Substitutions in a minibinder against adenosylmethionine decarboxylase

The target was adenosylmethionine decarboxylase from the Cyanobacteriota/Melainabacteria group.

Target sequence: MQLSSKQEVSNLQQHEFAGRHMLASYFNCDESTIKDAQRCLAALRNAAVAGGVNVVAENVHHFPNGAVTAILLLAESHASIHTYPEHRSCFIDFFTCGAGDLEEFDRVLKSELKPQTSEVKLVNRGIENNK

Starting minibinder: HLSKKDKEAIKIIDFLIEIVLQIILSIGQPFNKINNFLRAKKAEAEEEYGEGSKEAEILALIIELVKQIRRAIVDSFLAVASFLEEKKEEIKAN

A model of the two together, with the target as the first chain:
């Protein structure tokens, strides 16, 4: 095993290779919101900021059928939404390597999209051999 | 068909929204640190006293209290952001 010099180690970020991923389906959302590209982007941004995560960049695309895809580049992560107006439903991704609050992200996003029901899966990611 | 005045008003609103979002972020980040500290303490209590112990349950209650305080503060600023978004949409709709 080759050990790095003390100077080289001090220049590396000293945090775990670990992340948390929210994968969600929101059902029966507010129809006008999920068809509106700028409202979807704002909802995603508001939710990320409420979770304490800094937004670095964003992009959004509005499809002819009213579907919206929006994505945020976050300081150490990403968030995205894909809407399906014909199902009044959407898919949500939120991944963070930092201290972001997934529960707050979900709560605020739900306050904007107003789903009647949702399925939320939380996945821990990383290669830490000792947990 | 947005006028020059309307486009300028939208730019001002967007700047104000950015300020509000920066305030929310500034508030939320310390609460994330507090939450992580408390969850680590709860994990220590669970290891030492058990997952159903009084010690772990007290920490769970403190975590919930802190969460509710954060929500009350952040939601007030989110309401301001929502108001500004509404005004922007009113301008776009004429």
């Amino acid at each position: 095993m080759q050990l790095s010099s003390k100077q080289e180690v001090s220049n590396l970020q000293q945090h775990e290779f670990a992340g948390r991923h929210m994968l969600a389906s929101y059902f029966n959302c507010d129809e006008s919101t999920i068809k509106d590209a700028q409202r979807c982007l704002a909802a995603l941004r508001n939710a990320a900021v409420a979770g304490g995560v800094n937004v670095v960049a964003e992009n959004v695309h509005h499809f002819p059928n009213g579907a919206v895809t929006a994505i945020l580049l976050l300081a150490e992560s990403h968030a995205s939404i894909h809407t399906y107006p014909e199902h009044r439903s959407c898919f949500i991704d939120f991944f963070t390597c930092g201290a972001g609050d997934l529960e707050e992200f979900d709560r605020v996003l739900k306050s904007e999209l107003k789903p009647q029901t949702s399925e939320v899966k939380l996945v821990n990611r990383g290669i830490e051999n000792n947990k | 068909h947005l006028s020059k005045k309307d486009k300028e008003a939208i730019k001002i609103i967007d700047f104000l929204i950015e300020i509000v979002l920066q305030i929310i972020l500034s508030i939320g980040q310390p609460f994330n640190k507090i939450n992580n500290f408390l969850r680590a303490k709860k994990a220590e209590a669970e290891e030492e006293y058990g997952e159903g112990s009084k010690e772990a349950e007290i920490l769970a209650l403190i975590i919930e209290l802190v969460k509710q305080i954060r929500r009350a503060i952040v939601d007030s600023f989110l309401a301001v952001a929502s108001f500004l978004e509404e005004k922007k949409e009113e301008i776009k709709a004429n």

All structures and outcomes described here came from computation, and none was measured in an experiment.

Trial 1 gave the starting design, which served as the first template, asparagine in place of both Asp14 and Leu25 and tyrosine in place of Arg71. The variant ranked about the same. Leu25, on the binder's first helix, had rested against the target loop of Gly52, Val53 and Asn54, whereas asparagine hydrogen-bonded to it. On the second helix, Tyr71 gave up salt bridges to target Glu103 and Glu104 but removed a positive charge beside target Arg107. Position 14 had no steady contact. Gains and losses may have cancelled, and the template was unchanged.

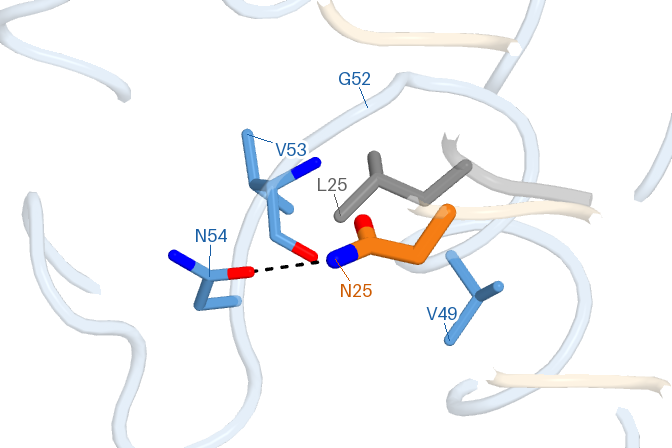
Asparagine (orange) in place of Leu25 (gray), with target Val49, Gly52, Val53 and Asn54 in blue. Dashes in these pictures mark polar contacts in a single prediction; some don't hold up in repeat predictions, and the text doesn't count them.

Trial 2 combined glutamine in place of Leu25, arginine in place of Lys67 and asparagine in place of Arg71. It ranked far worse. The original residues had covered the target loop and paired with target Glu103 and Glu104. The variant could not be placed reliably, so no single substitution could be blamed.

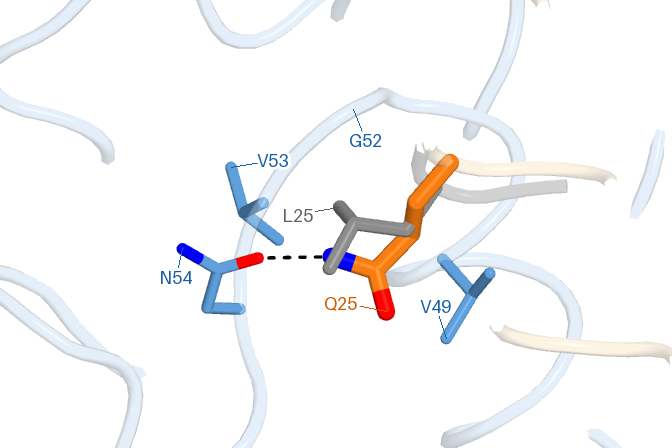
Glutamine in place of Leu25, near target Val49 and Gly52 to Asn54.

Trial 3 put tryptophan in place of Leu25, aspartate in place of Lys67 and lysine in place of Arg71. It underperformed badly in silico, again without a dependable pose. Bulk at the target loop or repulsion from target Glu103 might have contributed.

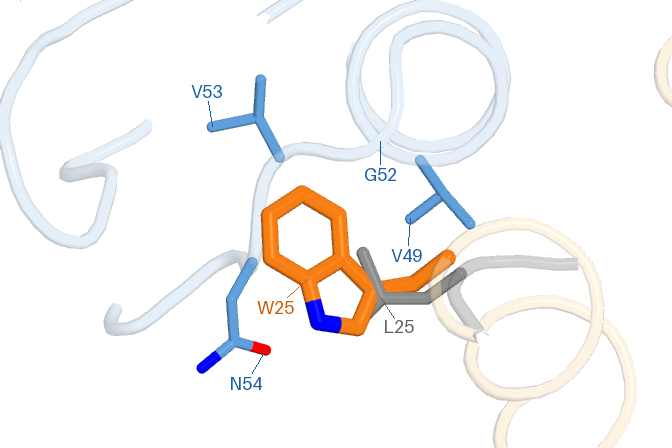
Tryptophan in place of Leu25, laid onto the template's pose beside target Val49 and Gly52 to Asn54.

Trial 4, asparagine in place of Arg70, ranked level with the template and was not kept. The arginine had formed a salt bridge with target Asp101 and a hydrogen bond to the backbone of target Ala50. Asparagine held no steady contact, which suggested that those bonds were dispensable here.

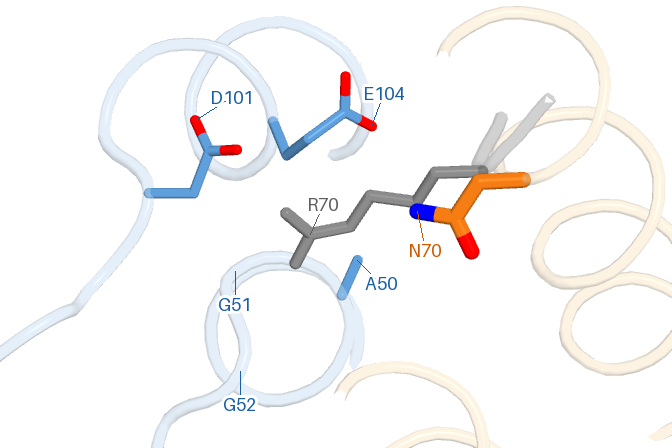
Asparagine in place of Arg70, with target Ala50, Asp101 and Glu104.

In trial 5, serine in place of Gln29 made no clear difference and was set aside. The shorter side chain lost contact with target Gly52, apparently at little cost.

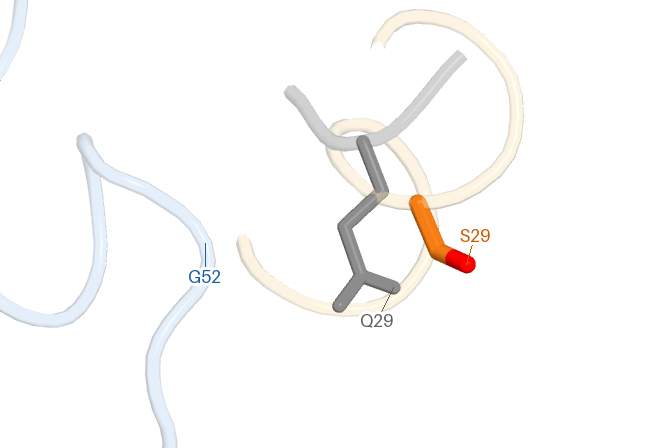
Serine in place of Gln29, beside target Gly52.

With alanine in place of Arg70, trial 6 ranked far worse, and its pose was uncertain. Losing the arginine's bonds could not by itself explain this, since asparagine had lost them too. The site may have preferred a polar side chain.

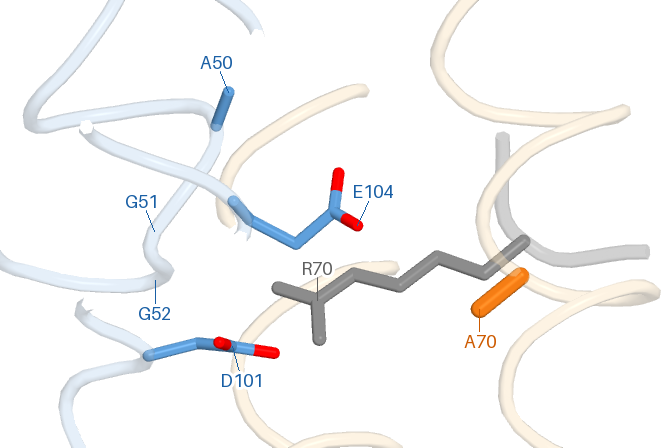
Alanine in place of Arg70, with target Ala50, Asp101 and Glu104.

Trial 7 put valine in place of Ala43. It outperformed the template in silico and replaced it. Alanine had made no lasting contact, while the larger valine reached Lys6 on the target's N-terminal helix, probably meeting the hydrocarbon part of that side chain. The gain came even though binder Asn32 lost its hydrogen bonds to the target backbone.

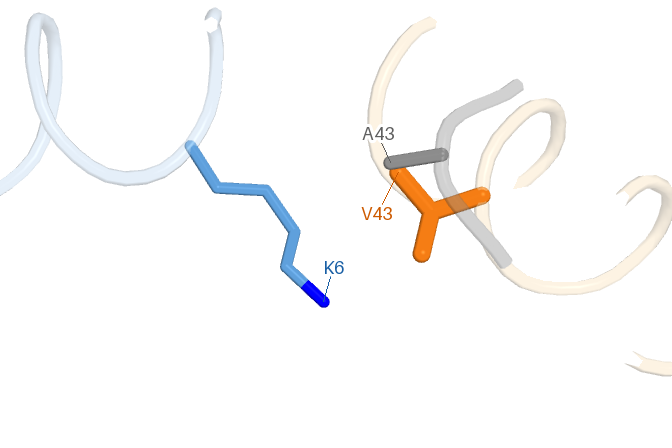
Valine in place of Ala43 beside target Lys6, with the old binder laid onto the new pose.

Threonine in place of Ala40, in trial 8, left the ranking about where it was and was not adopted. Neither residue touched the target consistently.

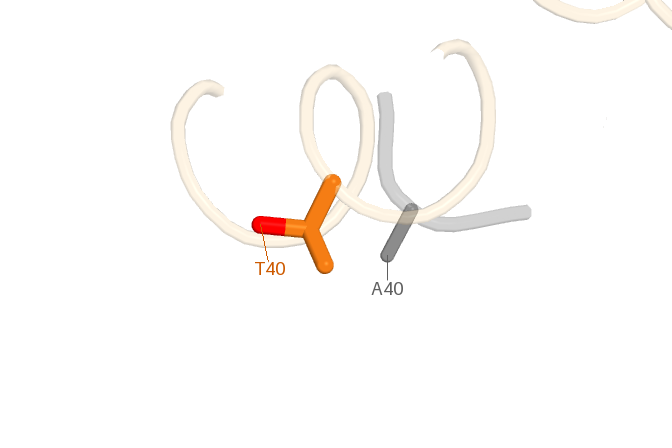
Threonine in place of Ala40, with no target residue near enough to draw.

Trial 9 combined asparagine in place of Glu18, threonine in place of Ala40 and valine in place of Ala81. It ranked better and became the template. Asn18 had no steady partner, Thr40 grazed target Lys6 and Val9, and Val81 only brushed target Asn46, as alanine had. Binder Gln29 and Asn32 gained hydrogen bonds to the target backbone at Gly52 and Gly51, but the contacts did not reveal which substitution helped.

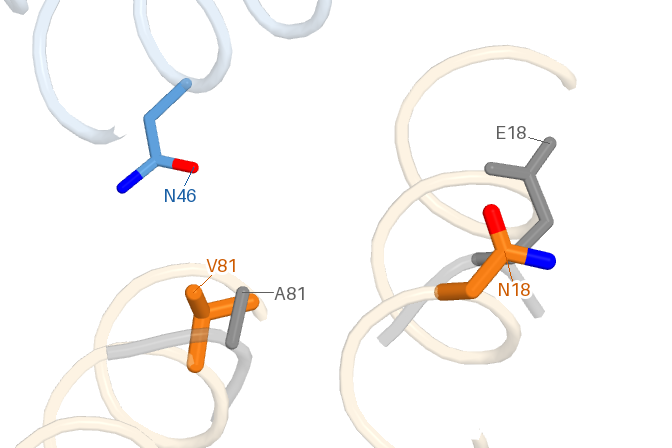
Valine in place of Ala81 and asparagine in place of Glu18, with target Asn46.

Trial 10 tested asparagine in place of Leu25 alone, and it ranked far worse. Leucine had fitted against the target loop from Gly52 to Asn54, which asparagine merely skimmed. The loss of nonpolar packing was the likely cause.

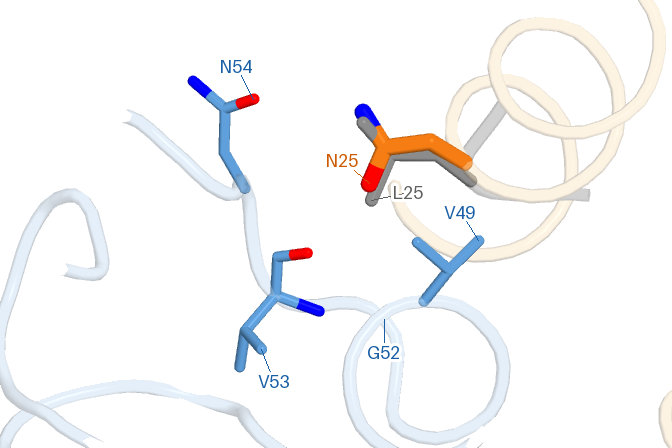
Asparagine in place of Leu25, near target Val49 and Gly52 to Asn54.

Trial 11 brought lysine in place of Asn35, leucine in place of Asn36 and tyrosine in place of Arg71. The variant outperformed the template in silico, and all three were carried forward. The asparagines had made little or no contact, but Lys35 formed salt bridges with target Asp101 and Glu103, and Leu36 settled against the nonpolar target residues Val9 and Leu12. Tyr71 hydrogen-bonded to target Glu103 and lay against target Glu104 and Arg107, without arginine's like charge beside the latter. Each change was chemically plausible, though none was tested alone.

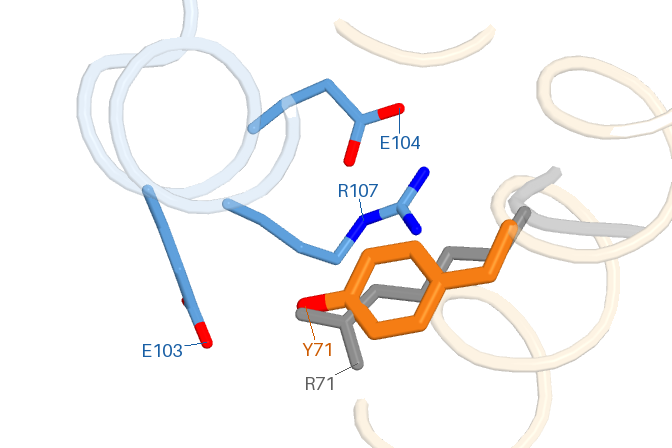
Tyrosine in place of Arg71, with target Glu103, Glu104 and Arg107.

Trial 12 put asparagine in place of Leu25, glycine in place of Gln68 and isoleucine in place of Val80. It ranked worse. Asn25 exchanged packing for hydrogen bonds to target Asn54 and the Val53 backbone. Positions 68 and 80 had no steady target contact, although glycine might have loosened the binder's helix.

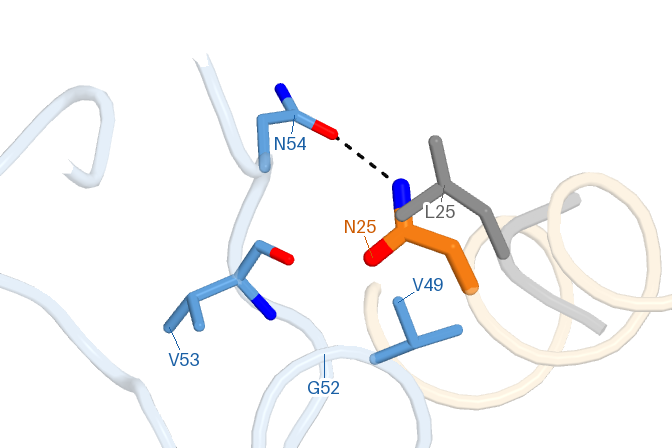
Asparagine in place of Leu25, facing target Val49 and Gly52 to Asn54.

Trial 13 carried lysine in place of both Arg39 and Glu86, with isoleucine in place of Val80. It performed much like the template, which stayed. Lys39 preserved the salt bridge to target Glu8, and the other positions made no stable contact before or after.

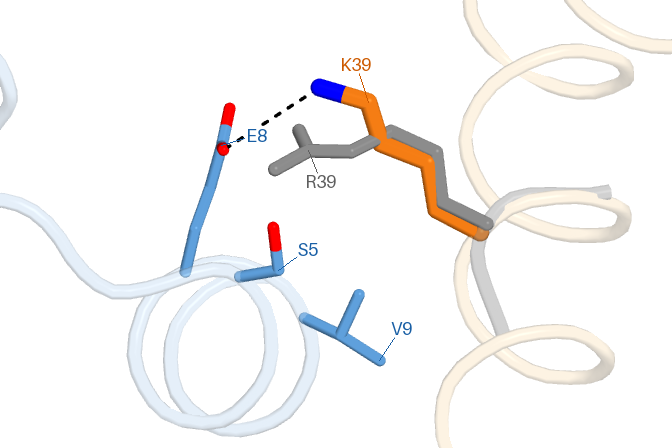
Lysine in place of Arg39, with target Ser5, Glu8 and Val9.

Trial 14 introduced leucine in place of Ile24, tyrosine in place of Asp75 and alanine in place of Leu78. It underperformed by a wide margin in silico. Leu24 kept the packing against target Val49 and Ala50, so suspicion fell on the others. Tyr75 lost the salt bridge to target Arg107, and Ala78 gave up most of leucine's contact with target Asn46 and Val108.

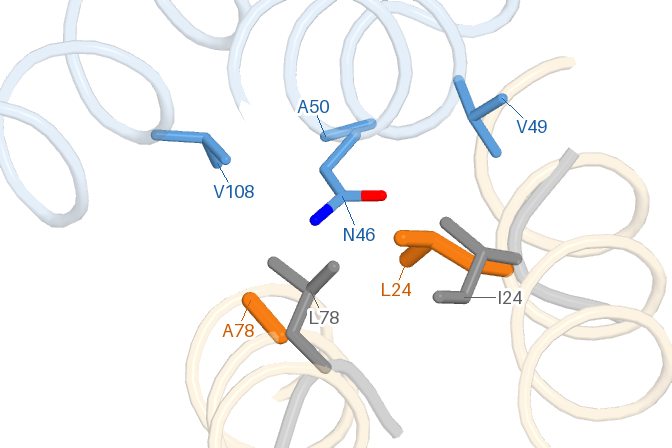
Leucine in place of Ile24 and alanine in place of Leu78, with target Asn46, Val49, Ala50 and Val108.

Trial 15 put asparagine in place of Leu25 as the sole change to the current template. It ranked worse. A hydrogen bond to the backbone of target Val53 apparently did not repay the lost packing. In trial 1, the accompanying substitutions or the different template may have masked this cost.

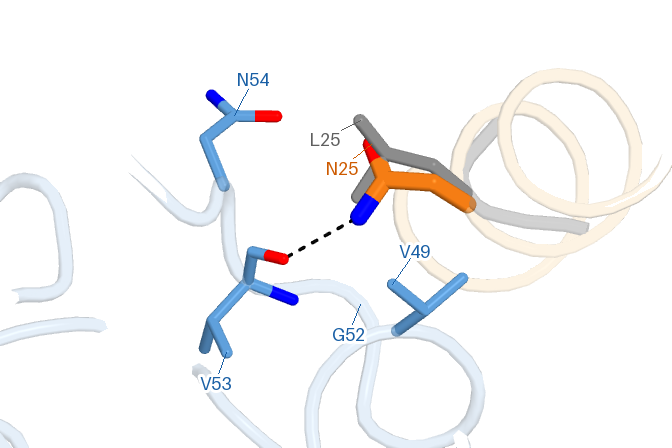
Asparagine in place of Leu25, alongside target Val49 and Gly52 to Asn54.

Trial 16 combined phenylalanine in place of Leu36, asparagine in place of Glu47 and histidine in place of Asp75. This design underperformed in silico. Phe36 kept leucine's contacts and also reached target Gln13, but Asn47 and His75 lost the salt bridges to target Lys6 and Arg107, respectively. Those losses plausibly outweighed any added packing.

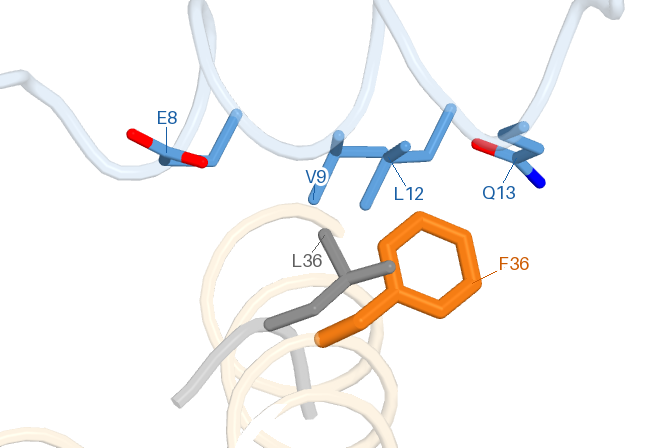
Phenylalanine in place of Leu36, with target Glu8, Val9, Leu12 and Gln13.

In trial 17, lysine in place of Arg39 ranked on a par with the template and was not kept. Either positive side chain could pair with target Glu8.

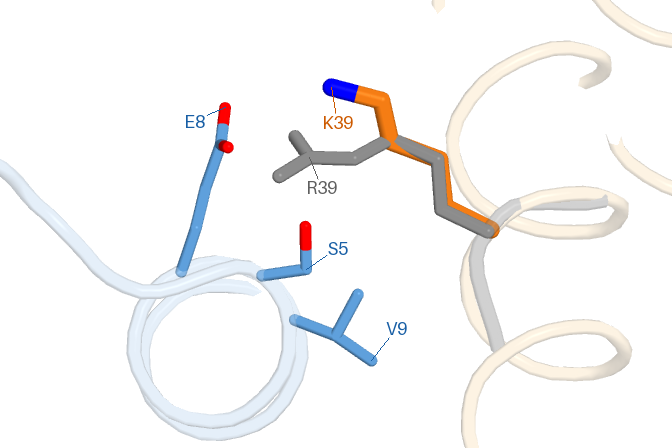
Lysine in place of Arg39, near target Ser5, Glu8 and Val9.

The best design was the template from trial 11, which ranked far better than the start and had a confidently predicted interface. Its new residues were Asn18, Lys35, Leu36, Thr40, Val43, Tyr71 and Val81.

Final minibinder: HLSKKDKEAIKIIDFLINIVLQIILSIGQPFNKIKLFLRTKKVEAEEEYGEGSKEAEILALIIELVKQIRYAIVDSFLAVVSFLEEKKEEIKAN

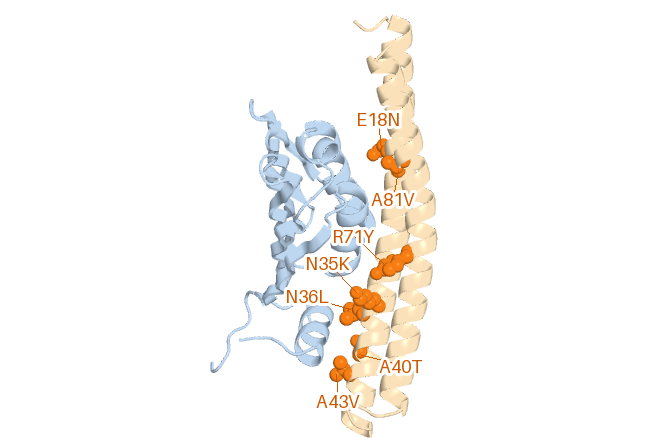
The final complex, with the target pale blue, the binder pale orange and the side chains that differ from the start as orange spheres.

The predictions favored nonpolar packing bordered by complementary charges. The clearest single-substitution evidence supported binder Leu25 against the target's Gly52 to Asn54 loop and binder Val43 against target Lys6. Binder Leu21 and Ile24 covered target Val49, Leu36 met target Val9 and Leu12, and Leu78 met target Asn46 and Val108, though their separate contributions were not established.

The favored design also faced target Asp101 and Glu103 with positive side chains at binder positions 35, 67 and 70, and set an uncharged Tyr71 beside target Arg107. Acidic residues at binder positions 47, 75 and 85 paired with target Lys6, Arg107 and Arg45, while position 39 accepted arginine or lysine. The predictions argued against trading Leu25 for asparagine, even with new hydrogen bonds, and against alanine at position 70, where asparagine was tolerated. They also disfavored the combinations that replaced binder Lys67, Asp75 or Leu78.